Designing an antibody Fv against a HicA family toxin

The target is a bacterial addiction module toxin of the HicA family, or possibly one domain of it.

Target sequence: MPKIVAISASKLRKIFEKAGFKCARIEGDHYVYTKPGITRPVVIPNWAEVPVFIIKNNLRTANISREEYFEILKEI

Its binding site spans strands, a loop and a helical surface, and the binder is an antibody Fv of 231 residues.

Starting design: VH: QVQLQQSGPRLVRPSQTLSLTCAISGDSITNAHYFWNWIRQSPSRGLEWLGYTHYPGRWTNDYAVSVKSRITVNPDTSRNQFTLQLNSVTPEDTALYYCAREFYLYYFDYWGQGTLVTVSS VL: QSALTQPASVSGSPGQSITISCTGTSSDGVDMDFVSWYQQHPDKAPKVLLYYVNQRASGVSSRFSGSKSGNTASLTISGLQAEDQADYHCSSSITPNHLVFGGGTKLTVL

On the target, the strands contribute Ala24, Arg25, Glu27, His30, Val32, Thr34, Val43 and Pro45, and the loop Thr39, Arg40 and Pro41. The helical surface adds Phe53, Ile54, Lys56, Asn57, Asn58, Arg60 and Thr61. Numbering runs sequentially along each chain and follows no antibody scheme.

All structures and binding effects here are computed predictions, not measurements. Each mutation is made in the working design, the best one so far.

Problem. Heavy-chain Tyr55 rests against target Arg25 and hydrogen-bonds to it through the backbone. Does Y55F improve predicted binding?

Solution. No, predicted binding is on a par, and the working design stays. Phenylalanine keeps both contacts, which suggests the hydroxyl adds little.

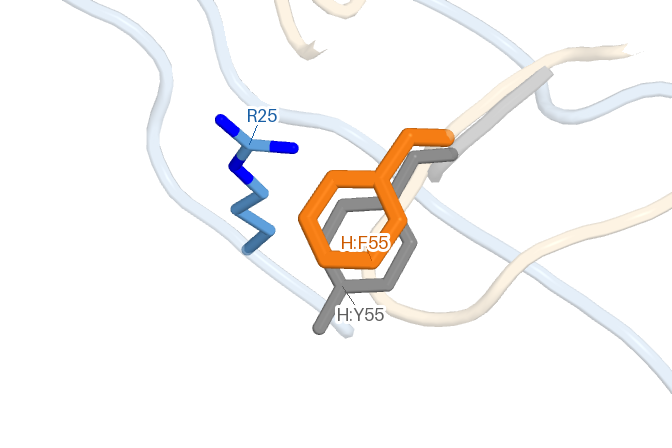
Heavy-chain Y55F beside target Arg25, with the old side chain gray, the new one orange and the target blue. These views use one predicted model apiece and draw its polar contacts as dashes; the text follows the consensus of the predictions, so the two can differ.

Problem. Heavy-chain Ala32 sits against target Arg25, Glu27 and Val32. Does A32N reduce the modelled affinity?

Solution. Yes, modelled affinity falls sharply, so alanine stays. No reliable binding geometry emerges. Asparagine is probably too large or too polar for a space that suits a methyl group.

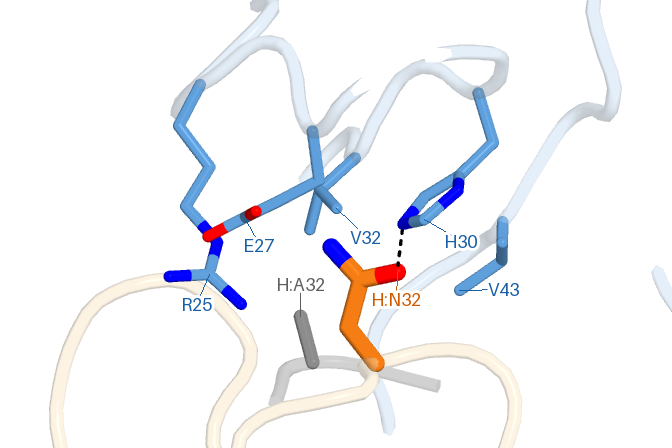
Heavy-chain A32N with target Arg25, Glu27, His30, Val32 and Val43.

Problem. Heavy-chain Tyr104, in CDR-H3, lies against target His30 and Val43. Is the Y104F design predicted to be a weaker or stronger partner?

Solution. Weaker, by the prediction, and it is set aside. Phenylalanine keeps target Val43 and adds a backbone hydrogen bond to Asn57, but loses His30. The hydroxyl may help seat the ring against that histidine.

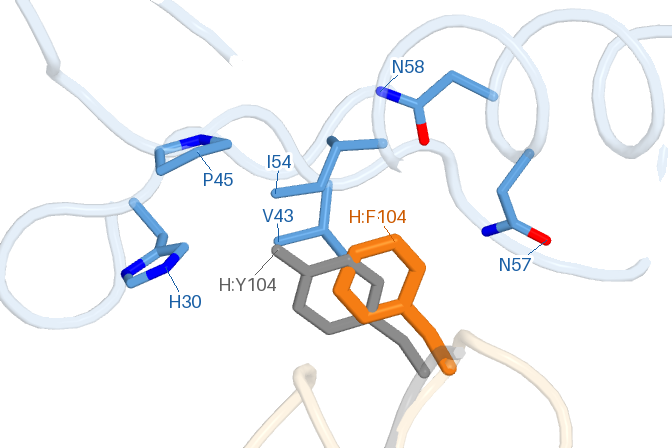
Heavy-chain Y104F among target residues including His30, Val43 and Asn57.

Problem. Heavy-chain Glu102, also in CDR-H3, forms a salt bridge with target Arg40. Does E102Q improve computed binding?

Solution. No, computed binding declines steeply, and glutamate stays. The complex cannot be modelled with confidence. Glutamine has nearly the same shape but is neutral, so the lost charge is the likely cause.

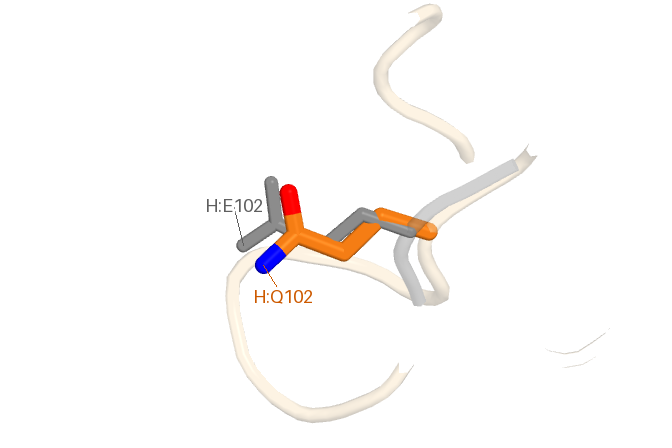
Heavy-chain E102Q, with the old binder laid onto the new pose and no target residue near enough to draw.

Problem. Heavy-chain Pro56, in CDR-H2, touches target Thr34 and Pro41. Does P56W reduce the predicted affinity?

Solution. Yes, it greatly reduces predicted affinity and is dropped. The binder's placement becomes uncertain, perhaps because the rigid double ring of tryptophan cannot fit against the target's strands.

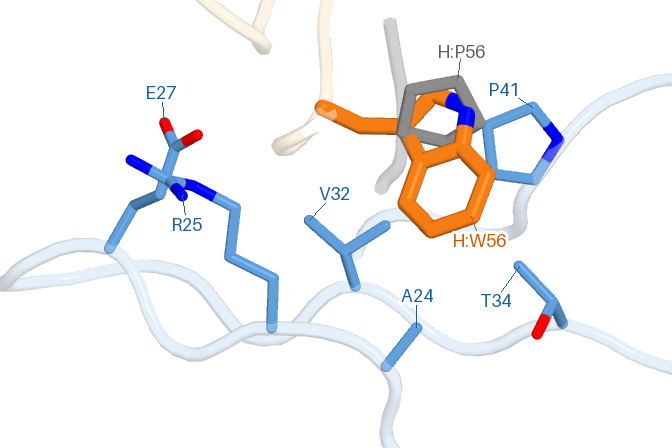
Heavy-chain P56W among target residues including Val32, Thr34 and Pro41.

Problem. Light-chain Tyr52, in CDR-L2, leans on target Phe53. Should the Y52P design be a weaker or stronger partner in the model?

Solution. Weaker, the model suggests, so tyrosine stays. Proline still touches target Phe53, and contacts appear elsewhere with Lys56 and Asn58. However, heavy-chain Tyr104 loses target His30, and light-chain Asn97 loses target Thr39. Replacing an aromatic ring with proline may shift how the whole Fv sits.

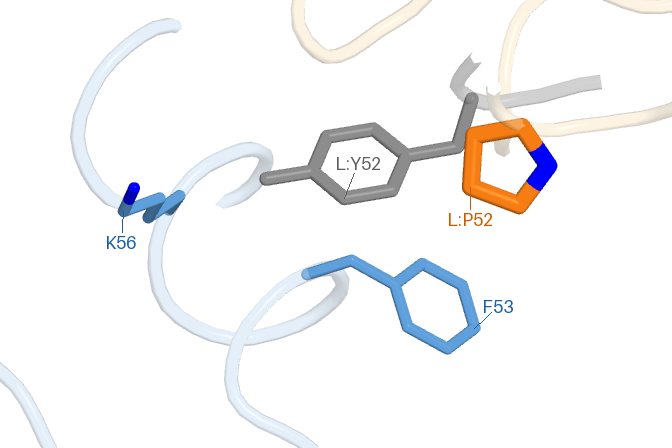
Light-chain Y52P with target Phe53 and Lys56.

Problem. Heavy-chain Y104G removes the side chain that meets target His30 and Val43. Does predicted binding improve over the working design?

Solution. No, predicted binding is far poorer, and the mutation is discarded. There is no dependable model of the complex. Glycine probably leaves a gap over target Val43 and loosens CDR-H3.

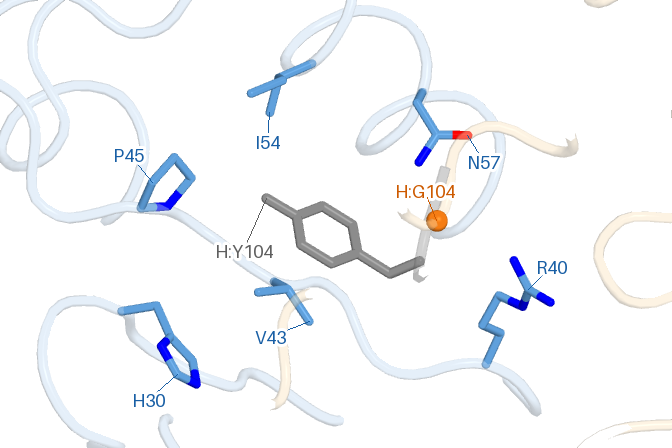
Heavy-chain Y104G among target residues including His30, Val43 and Pro45.

Problem. Heavy-chain His54, in CDR-H2, rests on target Pro41. Does H54W reduce the expected affinity?

Solution. Yes, expected affinity drops a long way, and histidine stays. The new contacts are too uncertain to interpret, though tryptophan may simply be too bulky beside the target's loop.

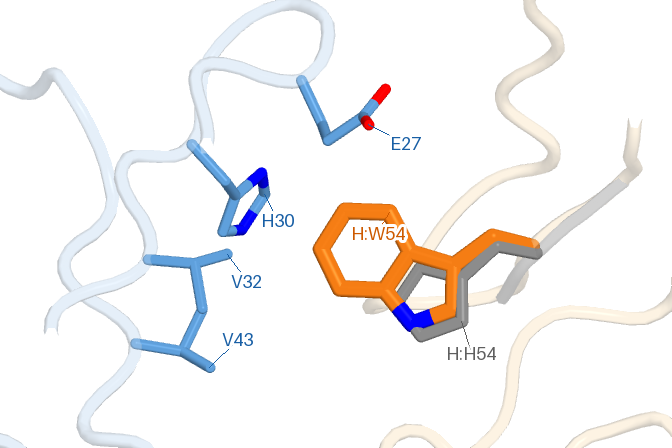
Heavy-chain H54W, with the old binder laid onto the new pose, and target Glu27, His30, Val32 and Val43.

Problem. Heavy-chain Y104D puts aspartate in place of the ring that contacts target His30 and Val43. Is this a weaker or stronger predicted partner?

Solution. Much weaker, the prediction indicates, so tyrosine remains. No trustworthy arrangement is found. A short, charged side chain is probably a poor cover for the nonpolar target Val43.

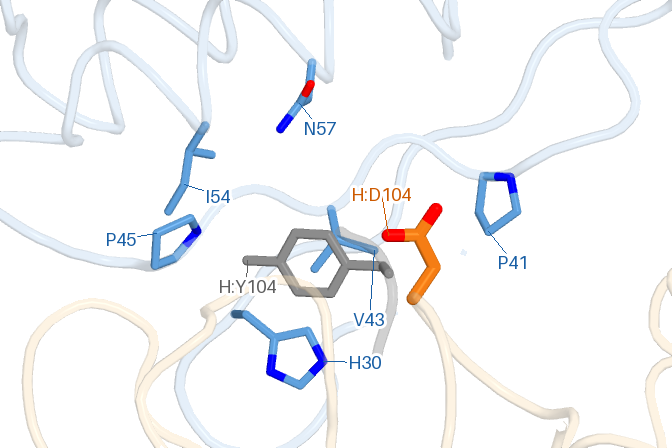
Heavy-chain Y104D among target residues including His30, Val43 and Ile54.

Problem. Heavy-chain Phe103, in CDR-H3, makes no consistent contact with the target. Does F103S improve modelled binding?

Solution. Yes, modelled binding improves, and F103S enters the working design. Serine only grazes target Arg40. Meanwhile light-chain Tyr51 and Gln55 gain contact with target Phe53, and heavy-chain Leu105 loses it. The benefit seems indirect: removing a bulky ring may let the neighbouring loops settle differently.

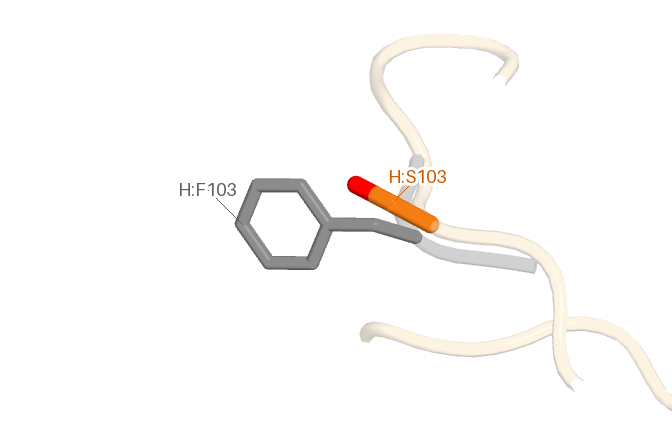
Heavy-chain F103S, with no target residue near enough to draw.

Problem. Heavy-chain E102A substitutes alanine for the glutamate paired with target Arg40. Does it reduce computed affinity?

Solution. Yes, computed affinity is far lower, and glutamate stays. Alanine makes no lasting contact with the target. Together with E102Q, this points to a need for negative charge opposite target Arg40.

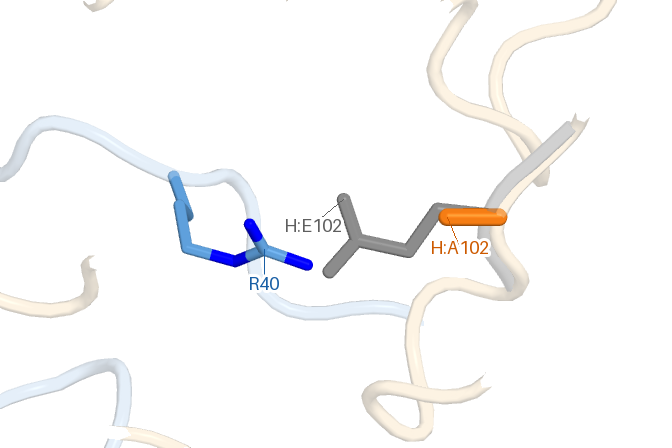
Heavy-chain E102A with target Arg40.

Problem. Light-chain Asp31, in CDR-L1, lies against target Arg60 and forms a salt bridge with it. Is the D31T design expected to be a weaker or stronger partner?

Solution. It is expected to be far weaker and is not kept. Threonine has no stable hold on the target. Heavy-chain hydrogen bonds to target Arg25 and Glu27 also vanish, as does the contact of light-chain Tyr51 with target Phe53. The acidic residue may help orient the entire Fv.

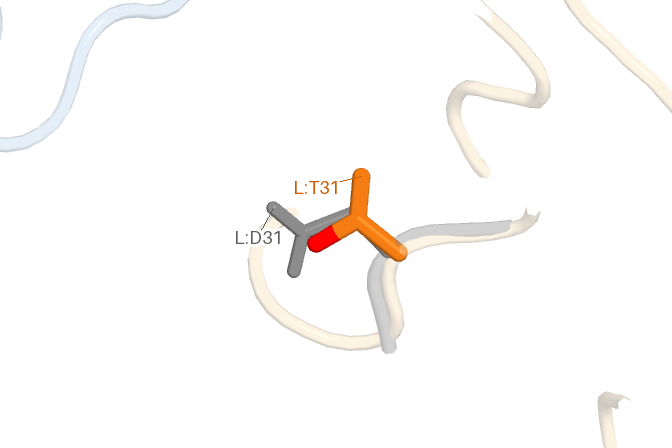
Light-chain D31T, with the old binder laid onto the new pose and no target residue near enough to draw.

Problem. Light-chain D31E lengthens that same partner of target Arg60 by one carbon. Does predicted binding improve?

Solution. No, predicted binding is about level, so aspartate stays. Glutamate touches target Arg60 without the salt bridge, while light-chain Ser93 gains a backbone hydrogen bond to that arginine. Set beside D31T, this suggests that nearby negative charge matters more than an exact pairing.

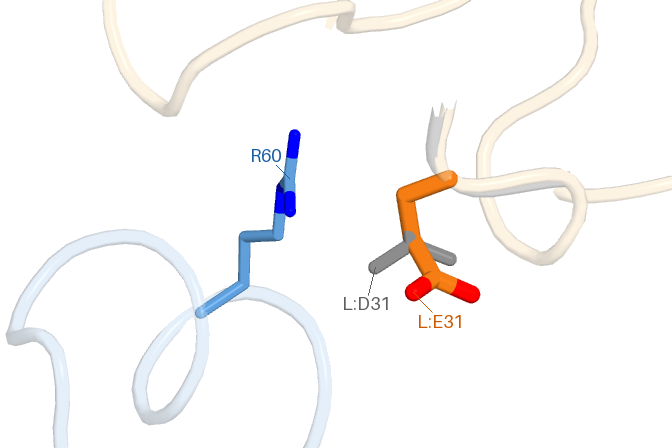
Light-chain D31E with target Arg60.

Problem. Light-chain Ile94, in CDR-L3, only brushes target Arg60. Does I94F reduce the modelled affinity?

Solution. No, it leaves modelled affinity about as is, and isoleucine stays. Phenylalanine is just as peripheral. Among other shifts, target Arg60 loses its salt bridge with light-chain Asp31 and gains a backbone hydrogen bond with light-chain Gly29, changes that may offset each other.

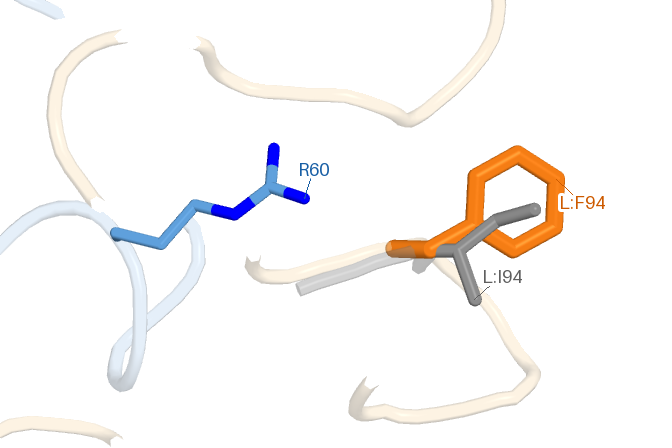
Light-chain I94F with target Arg60.

Problem. In the working design, heavy-chain Tyr104 touches target His30 and Val43 and makes a backbone hydrogen bond to Asn57. Does Y104R give a weaker or stronger computed partner?

Solution. Far weaker, as computed, and tyrosine stays. Arginine keeps only target Val43. Despite new contacts elsewhere with target Arg60, heavy-chain Ala32 comes away from target Arg25 and Val32. Across the substitutions tried, this position seems to prefer an uncharged aromatic ring, ideally with its hydroxyl.

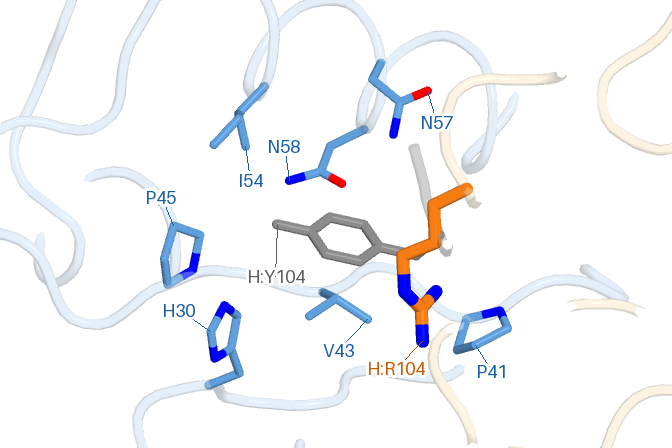
Heavy-chain Y104R among target residues including His30, Val43 and Asn57.

Problem. Heavy-chain Tyr106, in CDR-H3, contacts target Arg40 and Asn57 and hydrogen-bonds to Thr61. Does Y106N improve predicted binding?

Solution. No, predicted binding is much the same, and the working design is unchanged. Asparagine scarcely reaches target Arg40 and Asn57, and the bond to Thr61 is gone. Heavy-chain Phe35 gains target Pro41, and light-chain Ser93 gains a backbone hydrogen bond to target Arg60. These may compensate, or the tyrosine may contribute less than its contacts imply.

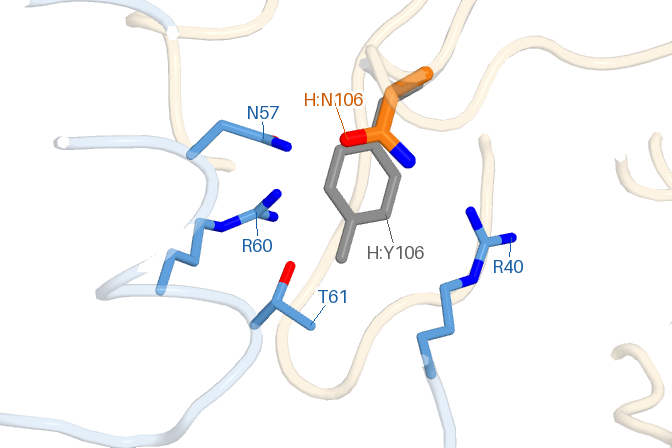
Heavy-chain Y106N with target Arg40, Asn57, Arg60 and Thr61.

Problem. Heavy-chain Pro56 touches only target Pro41 in the working design. Does P56L reduce the expected affinity?

Solution. No, it raises expected affinity, and P56L is carried forward. Leucine keeps target Pro41 and reaches Ala24, Arg25 and Val32. Nearby, heavy-chain His33 gains target Val43 but loses a hydrogen bond to the Glu27 backbone, and heavy-chain Tyr55 lets go of target Arg25. Leucine probably fills a largely nonpolar patch that proline underfills and tryptophan overcrowds.

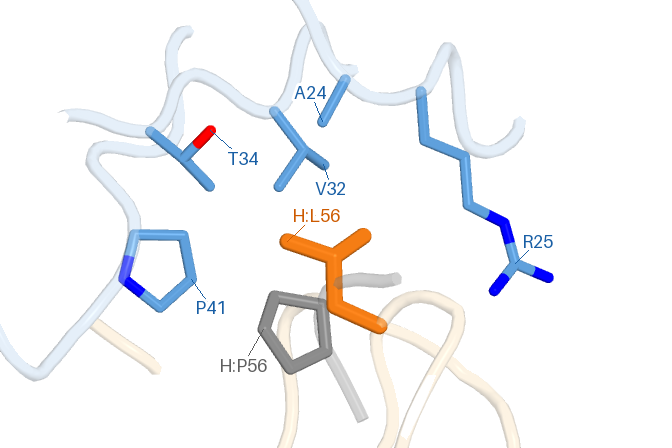
Heavy-chain P56L with target Ala24, Arg25, Val32, Thr34 and Pro41.

Problem. Heavy-chain His33, in CDR-H1, now lies against target Glu27, His30 and Val43. Is the H33I design a weaker or stronger predicted partner?

Solution. Stronger, according to the prediction, and it becomes the working design. Isoleucine touches the same residues. Heavy-chain Ala32 gains a backbone hydrogen bond to target Glu27, while light-chain Asn97 loses one to target Arg40. The contacts alone do not explain the gain, though a branched nonpolar side chain may fit target Val43 better.

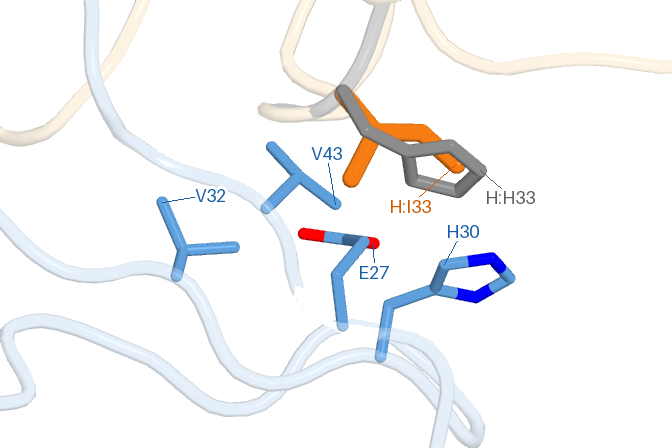
Heavy-chain H33I with target Glu27, His30, Val32 and Val43.

The best design overall carries heavy-chain H33I, P56L and F103S, with the light chain unchanged. It is predicted to bind far better than the starting design, and its interface is modelled with confidence.

Final design: VH: QVQLQQSGPRLVRPSQTLSLTCAISGDSITNAIYFWNWIRQSPSRGLEWLGYTHYLGRWTNDYAVSVKSRITVNPDTSRNQFTLQLNSVTPEDTALYYCARESYLYYFDYWGQGTLVTVSS VL: QSALTQPASVSGSPGQSITISCTGTSSDGVDMDFVSWYQQHPDKAPKVLLYYVNQRASGVSSRFSGSKSGNTASLTISGLQAEDQADYHCSSSITPNHLVFGGGTKLTVL

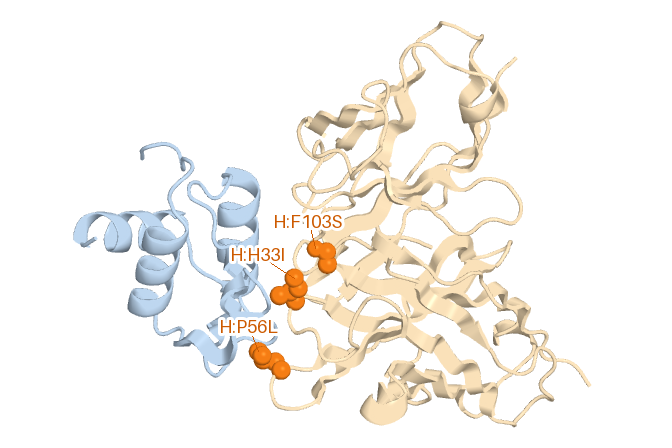
The whole final complex, with the target pale blue, the binder pale orange and the side chains that differ from the start as orange spheres.

The predictions favor a binder that meets target Arg40 and Arg60 with acidic side chains: heavy-chain Glu102 for the first, and aspartate or glutamate at light-chain position 31 for the second. Over the target's strands, they favor uncharged residues of well-matched size. These are heavy-chain Tyr104 and Ile33 against target His30 and Val43, and the small heavy-chain Ala32 and medium-sized Leu56 against target Arg25 and Val32. They also prefer light-chain Tyr52 to proline beside target Phe53, and serine to phenylalanine at heavy-chain position 103.

Heavy-chain positions 55 and 106 and light-chain position 94 each tolerate the one substitution tried. The predictions argue against neutralising either acidic residue, replacing heavy-chain Tyr104, enlarging heavy-chain Ala32 to asparagine, or placing tryptophan at heavy-chain position 54 or 56.